Client: The target is a CheW-like domain-containing protein from a Gammaproteobacteria bacterium.

Target sequence: MLLLLFRVGDERYGLEASQVVEVAPLVCLKMIPQTPDYIAGLFDYRGCPVPVIDLCRLSSEQSCKVCMTSRIIIVNYGAENGQRKILGLLAEQVTETVKQDPAALISSDISITAAPWLGDFVKDSEGMLQLIDVDGLLPKMLRTSLFSAAS

Starting minibinder: SRIRKIIDELGISDEEMKLAFHNLFRAFLKELFKKGKLSEKDIEYHRKMFKEKGFSDEQFDKFKKIVLEVFQ

Computed backbone of the complex, before any changes:
Amino acid sequence: MLLLLFRVGDERYGLEASQVVEVAPLVCLKMIPQTPDYIAGLFDYRGCPVPVIDLCRLSSEQSCKVCMTSRIIIVNYGAENGQRKILGLLAEQVTETVKQDPAALISSDISITAAPWLGDFVKDSEGMLQLIDVDGLLPKMLRTSLFSAAS
Amino acid sequence: SRIRKIIDELGISDEEMKLAFHNLFRAFLKELFKKGKLSEKDIEYHRKMFKEKGFSDEQFDKFKKIVLEVFQ
């Protein structure tokens, strides 16, 4: 499996590259009123407003550092009704993709209601990283607010 | 799954304790995989971290036994 690697604070994470639409530079975002602190704002992706989650803020009380390797990872997001949306993830050190043996996956069967985005662990040559389950990133109520069906 | 068995054997049902356990488990695995083998100092450090989050020494000893048996 091909993984896009990044950091959230001192911890290494990965996403399956098949979920990634594009990696964009960190730019100023339009603030969305009345959203949790981990919603960094709206990113203009080719004329479409895309909500962006600050993964550092989601995992701790601190926002992602503003540095050259901090990026917005644009991902496919599975909404209700099978309609796909796109979502931005702000993360640190978004610099590489690696091919990972599926046999290196260590199941994380723990169901944590407060952190449903936490996926399996992966043992690698640098130690360990953890996968992000993108579909677990937004609570249902916030999904409705952010992705309201305007057609 | 082996992580599910640890949760069940430790009797962790509270959501706040599940998150604390997850973070402690992640830290333990991270050091184990980085070093390959944990020293007695390493083990005592993690025991202290478990205790600070409200886990008993019995709970830590069960966790340690299962994780080392599976991943070493």
């Amino acid at each position: 499996m091909l993984l896009l690697l990044f950091r959230v604070g001192d911890e290494r994470y990965g996403l399956e590259a098949s979920q990634v639409v594009e990696v964009a530079p960190l730019v100023c975002l339009k603030m969305i009123p009345q959203t949790p602190d981990y919603i960094a704002g709206l990113f203009d992706y080719r004329g479409c407003p895309v909500p962006v989650i600050d993964l550092c803020r989601l995992s701790s009380e601190q926002s992602c550092k503003v540095c050259m390797t901090s990026r917005i990872i644009i991902v496919n997001y599975g909404a209700e009704n099978g309609q796909r949306k796109i979502l931005g993830l702000l993360a640190e050190q978004v610099t590489e993709t690696v091919k990972q043996d599926p046999a290196a996956l260590i199941s994380s069967d723990i169901s944590i209601t407060a952190a449903p985005w936490l996926g399996d662990f992966v043992k690698d040559s640098e130690g360990m990283l953890q996968l992000i389950d993108v579909d677990g990133l937004l609570p249902k109520m916030l999904r409705t607010s952010l992705f309201s069906a305007a057609s | 799954s082996r992580i599910r068995k640890i949760i069940d054997e430790l009797g962790i049902s509270d959501e706040e304790m599940k998150l604390a356990f997850h973070n402690l488990f992640r830290a333990f695995l991270k050091e184990l995989f980085k070093k390959g083998k944990l020293s007695e100092k390493d083990i005592e450090y993690h025991r202290k971290m478990f205790k600070e989050k409200g886990f008993s020494d019995e709970q830590f000893d069960k966790f340690k036994k299962i994780v080392l048996e599976v991943f070493q």

Consultant: Every structure and outcome here is a computer prediction, with nothing measured at the bench.

Client: Binder K30, in the first helix, forms a salt bridge with target E11. What does K30->F do?

Consultant: It is expected to hurt badly, and the model can no longer place the binder reliably. Phenylalanine cannot pair with a carboxylate, so the lost charge is the likely cause.

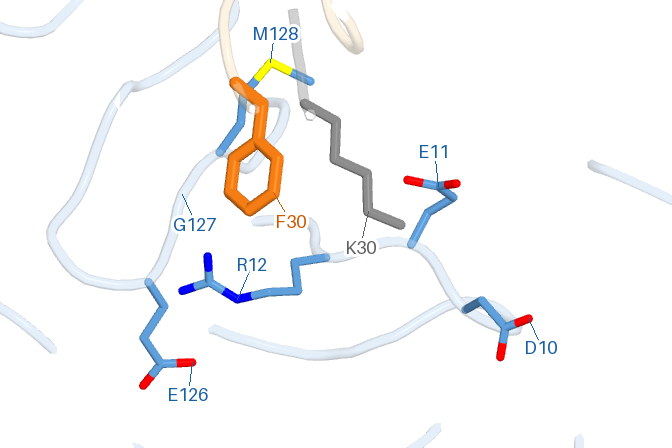
K30->F laid onto the earlier pose near target D10, E11 and M128, with the old side chain gray, the new one orange and target residues blue. Dashes in these pictures mark polar contacts in a single prediction; the discussion ignores those that don't recur across predictions.

Client: What about K5->I? That lysine sits in the binder's strand and has no lasting contact with the target.

Consultant: This design is a better predicted binder and becomes the running best. I5 makes no lasting contact either, so the interface doesn't explain the gain. Isoleucine favors strands and may steady this segment.

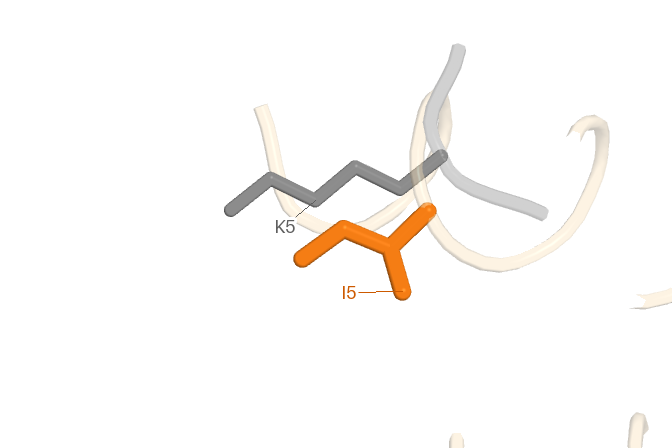
K5->I, with no target residue near enough to draw.

Client: In the first helix, F33 rests against target I106, K123 and M128. How does F33->E fare?

Consultant: It is predicted to bind far more weakly, with no trustworthy pose. The change probably pushes a charge into a largely greasy patch, and the nearby target lysine doesn't appear to compensate.

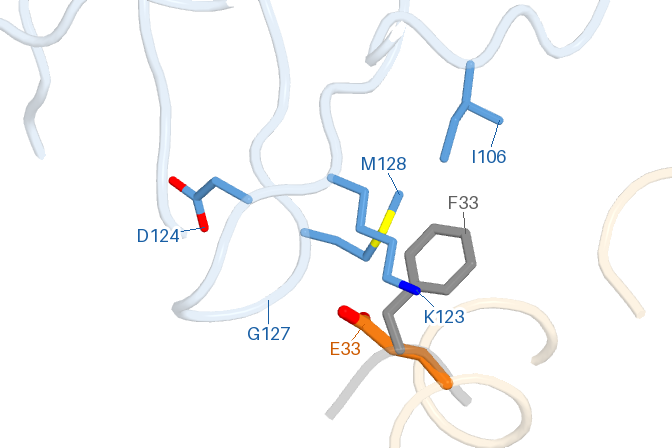
F33->E beside target I106, K123 and M128.

Client: F71, in the binder's third helix, also touches target I106. And F71->I?

Consultant: That is inferior by the score. I71 loses steady touch with the target, although binder L29 picks up I106. Isoleucine may lack the reach, and its branching near the backbone suits a helix poorly.

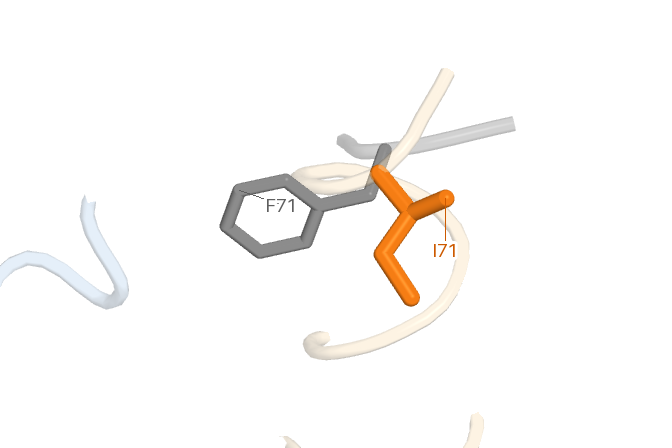
F71->I with the old binder laid onto the new pose, and no target residue close enough to draw.

Client: K18, in the first helix, only grazes target I110, S111 and I112. What happens with K18->A?

Consultant: The result is a poorer predicted binder. A18 still brushes target S111 and I112 but no longer I110, which suggests that a long side chain is useful here even when its contacts are light.

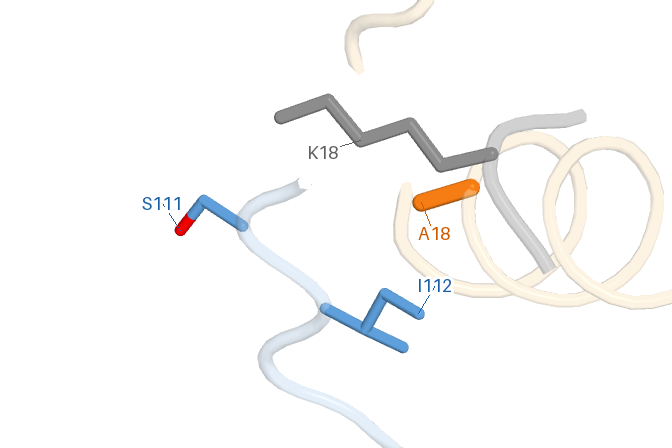
K18->A next to target S111 and I112.

Client: One turn along, binder F21 leans on target I110. What does F21->S give?

Consultant: A much poorer predicted binder, whose position on the target becomes uncertain. Small, polar serine presumably leaves I110 uncovered and may loosen the binder's own packing.

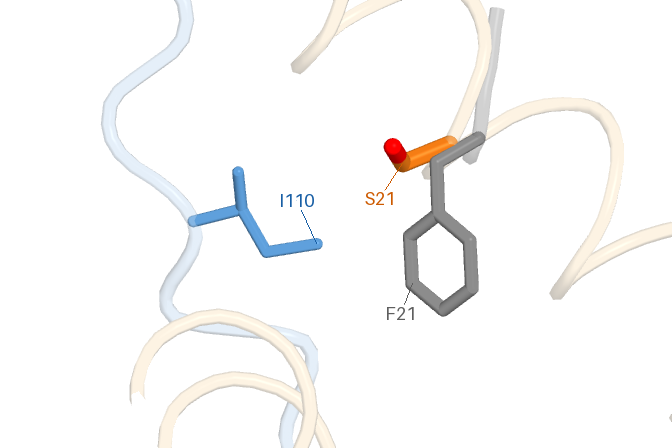
F21->S beside target I110.

Client: Take R26->F with F71->L. Binder R26 lies against target F121 and M128, forms a salt bridge with E11, and hydrogen bonds to Y13, Q130 and the R12 backbone. F71 touches target I106.

Consultant: Together they are expected to hurt greatly, and no dependable pose emerges. I suspect the loss of arginine's polar network, which phenylalanine cannot rebuild, but this design doesn't separate the two changes.

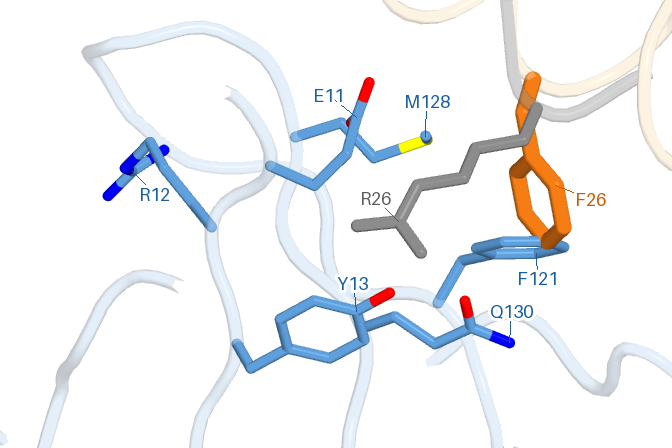
R26->F laid onto the earlier pose, near target E11, Y13, F121, M128 and Q130.

Client: And F71->V alone, at that same contact with target I106?

Consultant: It is predicted to bind more weakly. Like isoleucine, valine fails to hold the contact, and new packing by binder H22 and K30 doesn't make up for it. Another short, branched side chain seems a poor fit for this helix position.

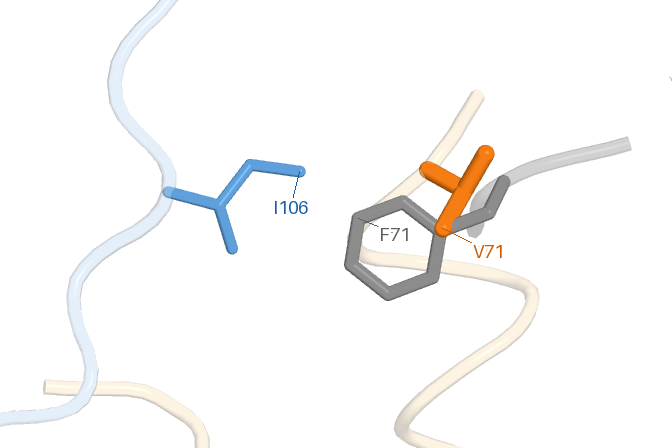
F71->V near target I106.

Client: In the running best, K30 pairs with target E11 and hydrogen bonds to the backbone of target D10. What about K30->R?

Consultant: By the score, it is inferior. R30 keeps the salt bridge but drops the backbone bond. Positive charge alone is apparently not enough, and lysine's compact tip may fit better.

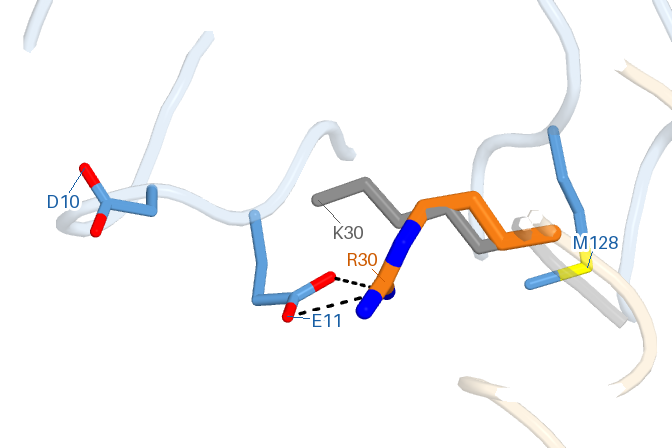
K30->R beside target D10, E11 and M128.

Client: How about I6->N with H22->Y? Binder I6 is a loop residue with no stable target contact. H22, in the first helix, sits against target I110, I112 and L118 and hydrogen bonds to Q130.

Consultant: The pair is predicted to bind more tightly and is carried forward. N6 stays clear of the target, while Y22 keeps the histidine's partners. Binder S1 and I3 gain backbone hydrogen bonds to target S107, and binder E15 loses one to the backbone of target T113. The larger ring may fill the hydrophobic site better, though this design alone can't assign the credit.

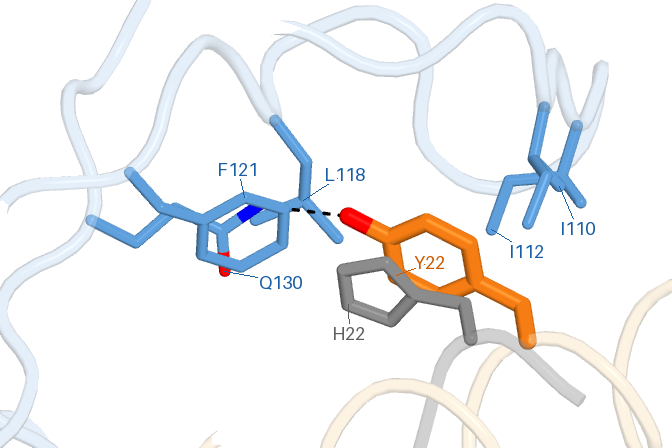
H22->Y among target I110, I112, L118, F121 and Q130.

Client: What of L19->V with F71->A? L19, in the first helix, just brushes target I112, and F71 still meets target I106.

Consultant: Predicted binding is essentially unchanged, so neither is kept. V19 settles against I112, A71 only skims I106, and binder E15 regains its bond to the target T113 backbone. A gain may offset a loss, or helix-friendly alanine may be tolerated where branched residues are not. Either way, the ring at 71 looks replaceable in this setting.

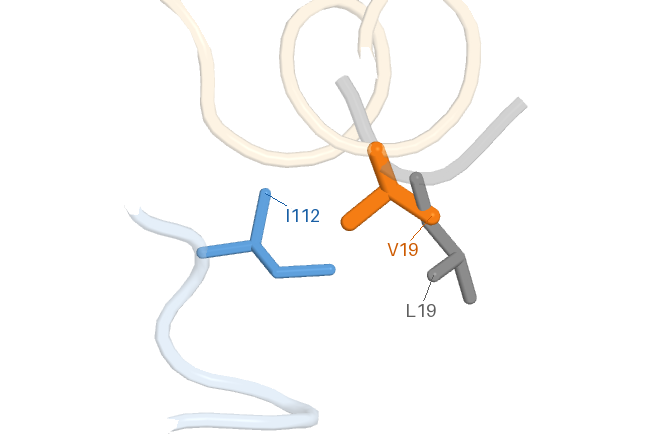
L19->V next to target I112.

Client: Binder K18 now has only a glancing contact with target I112. What does K18->R do?

Consultant: It is superior by the score and joins the running best. R18 lies against target I110 and hydrogen bonds to the S111 backbone, so its extra reach probably pays, consistent with alanine's poorer showing. The binder's strand also shifts: I5 now packs against target I106 and pairs backbone to backbone with S107 and D109, while S1 and I3 give up some contacts.

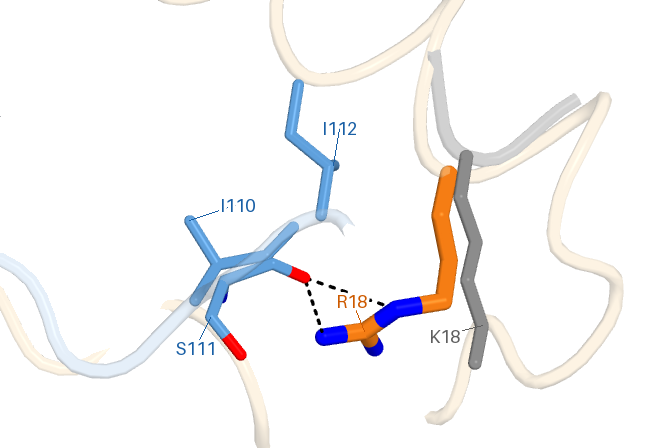
K18->R alongside target I110, S111 and I112.

Client: F25, in the first helix, contacts target S108 and F121. How does F25->I come out?

Consultant: It is expected to hurt a great deal. I25 touches target I110 instead of either old partner, and binder R18 and D8 lose contacts too. The broad ring probably spans a gap that isoleucine cannot.

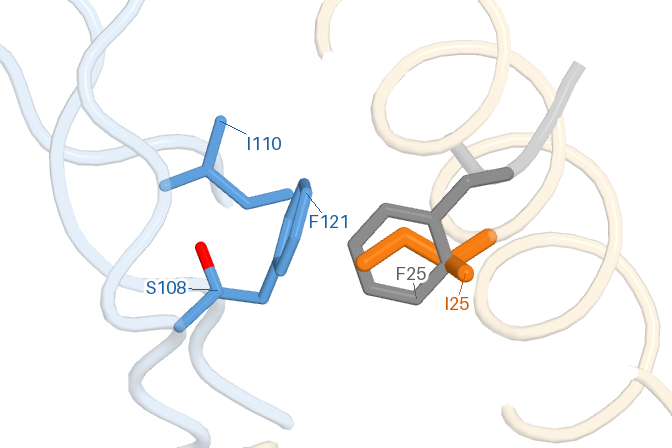
F25->I near target S108, I110 and F121.

Client: Consider N6->R with R26->Q. Binder N6 lightly touches target D109. R26 has its salt bridge to target E11, a hydrogen bond to Q130, and packing against F121 and M128.

Consultant: This design is far inferior by the score. R6 gains a salt bridge with D109, but binder I7 and D8 lose their backbone bonds to that residue. Q26 keeps the packing on F121 and M128 while losing E11 and Q130. The missing arginine at 26 is a plausible cause, though R6 may share the blame.

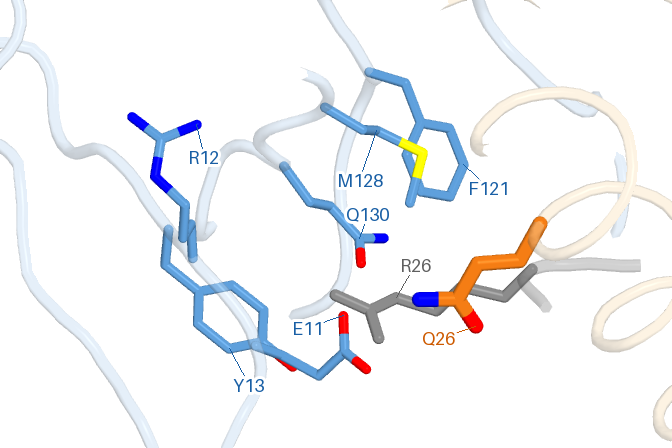
R26->Q near target E11, F121, M128 and Q130.

Client: And R26->W by itself, starting from those same contacts?

Consultant: Predicted binding is much weaker, and no convincing pose remains. With this change isolated, the arginine clearly matters to the prediction. Bulk apparently cannot substitute for a charged tip that engages both E11 and Q130 on the target.

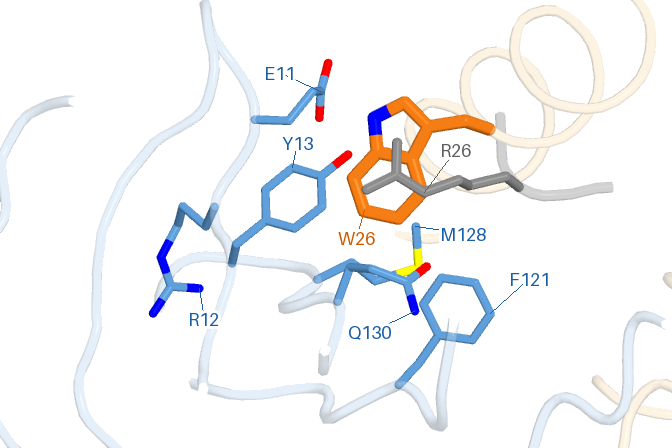
R26->W near target E11, F121, M128 and Q130.

Client: Binder Y22 sits against target I110, I112 and L118 and bonds to Q130. What does Y22->H do?

Consultant: It makes a far poorer predicted binder. H22 keeps all those partners and adds target F121, so the contacts alone don't explain the drop; tyrosine may simply bury more surface. The result does suggest that H22->Y drove the earlier gain when paired with I6->N.

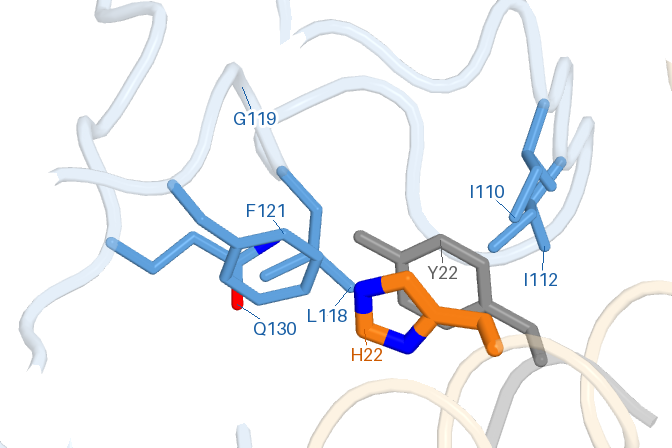
Y22->H among target I110, I112, L118, F121 and Q130.

Client: Binder I5 packs against target I106 and pairs with the backbone of S107 and D109. What about I5->F?

Consultant: The score hardly moves, and I5 stays. F5 turns to target I110 and keeps a backbone bond to D109. Binder S1 gains backbone pairing with target L105 and S107, while I7 and D8 lose their hold on D109. The strand seems able to adopt alternative arrangements of similar merit.

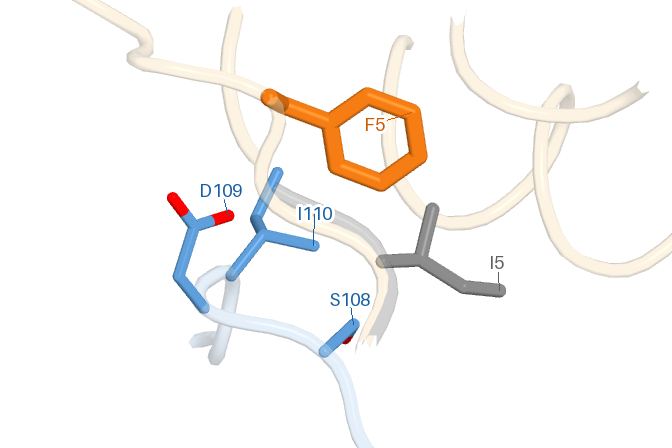
I5->F with the old binder laid onto the new pose, near target S108, D109 and I110.

Client: Which design is best overall?

Consultant: The one carrying K5->I, I6->N, K18->R and H22->Y. It is predicted to bind far more tightly than the start, with a confidently modelled interface.

Final sequence: SRIRINIDELGISDEEMRLAFYNLFRAFLKELFKKGKLSEKDIEYHRKMFKEKGFSDEQFDKFKKIVLEVFQ

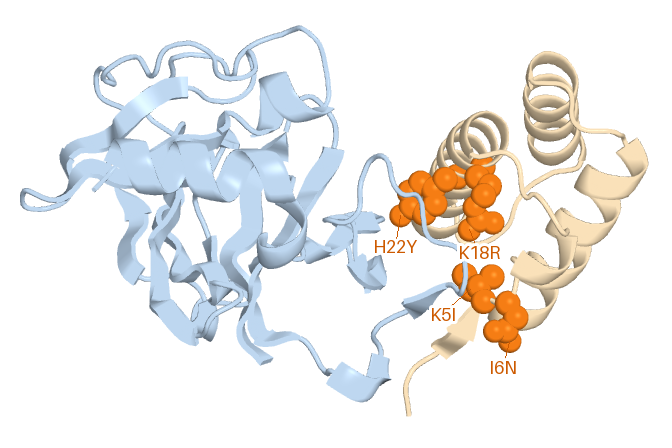
The final complex, with the target pale blue, the binder pale orange and the side chains changed from the start as orange spheres.

Client: So what does this target want from a binder?

Consultant: The predictions favor a helix that lays aromatic side chains over the target's hydrophobic surface: F21 on target I110, Y22 on I110, I112 and L118, F25 on S108 and F121, and F33 on I106 and M128. They also favor particular basic residues around that patch: R26 for target E11 and Q130, K30 for E11, and R18 for the S111 backbone. Alongside, the binder's strand pairs with target S107 and D109, and either isoleucine or phenylalanine suits position 5.

They argue against shrinking those aromatics or making them polar, replacing the charges at 26 and 30 with rings, swapping K30 for arginine, or trimming position 18 to alanine. Position 71 looks less critical, but isoleucine and valine there are both expected to hurt.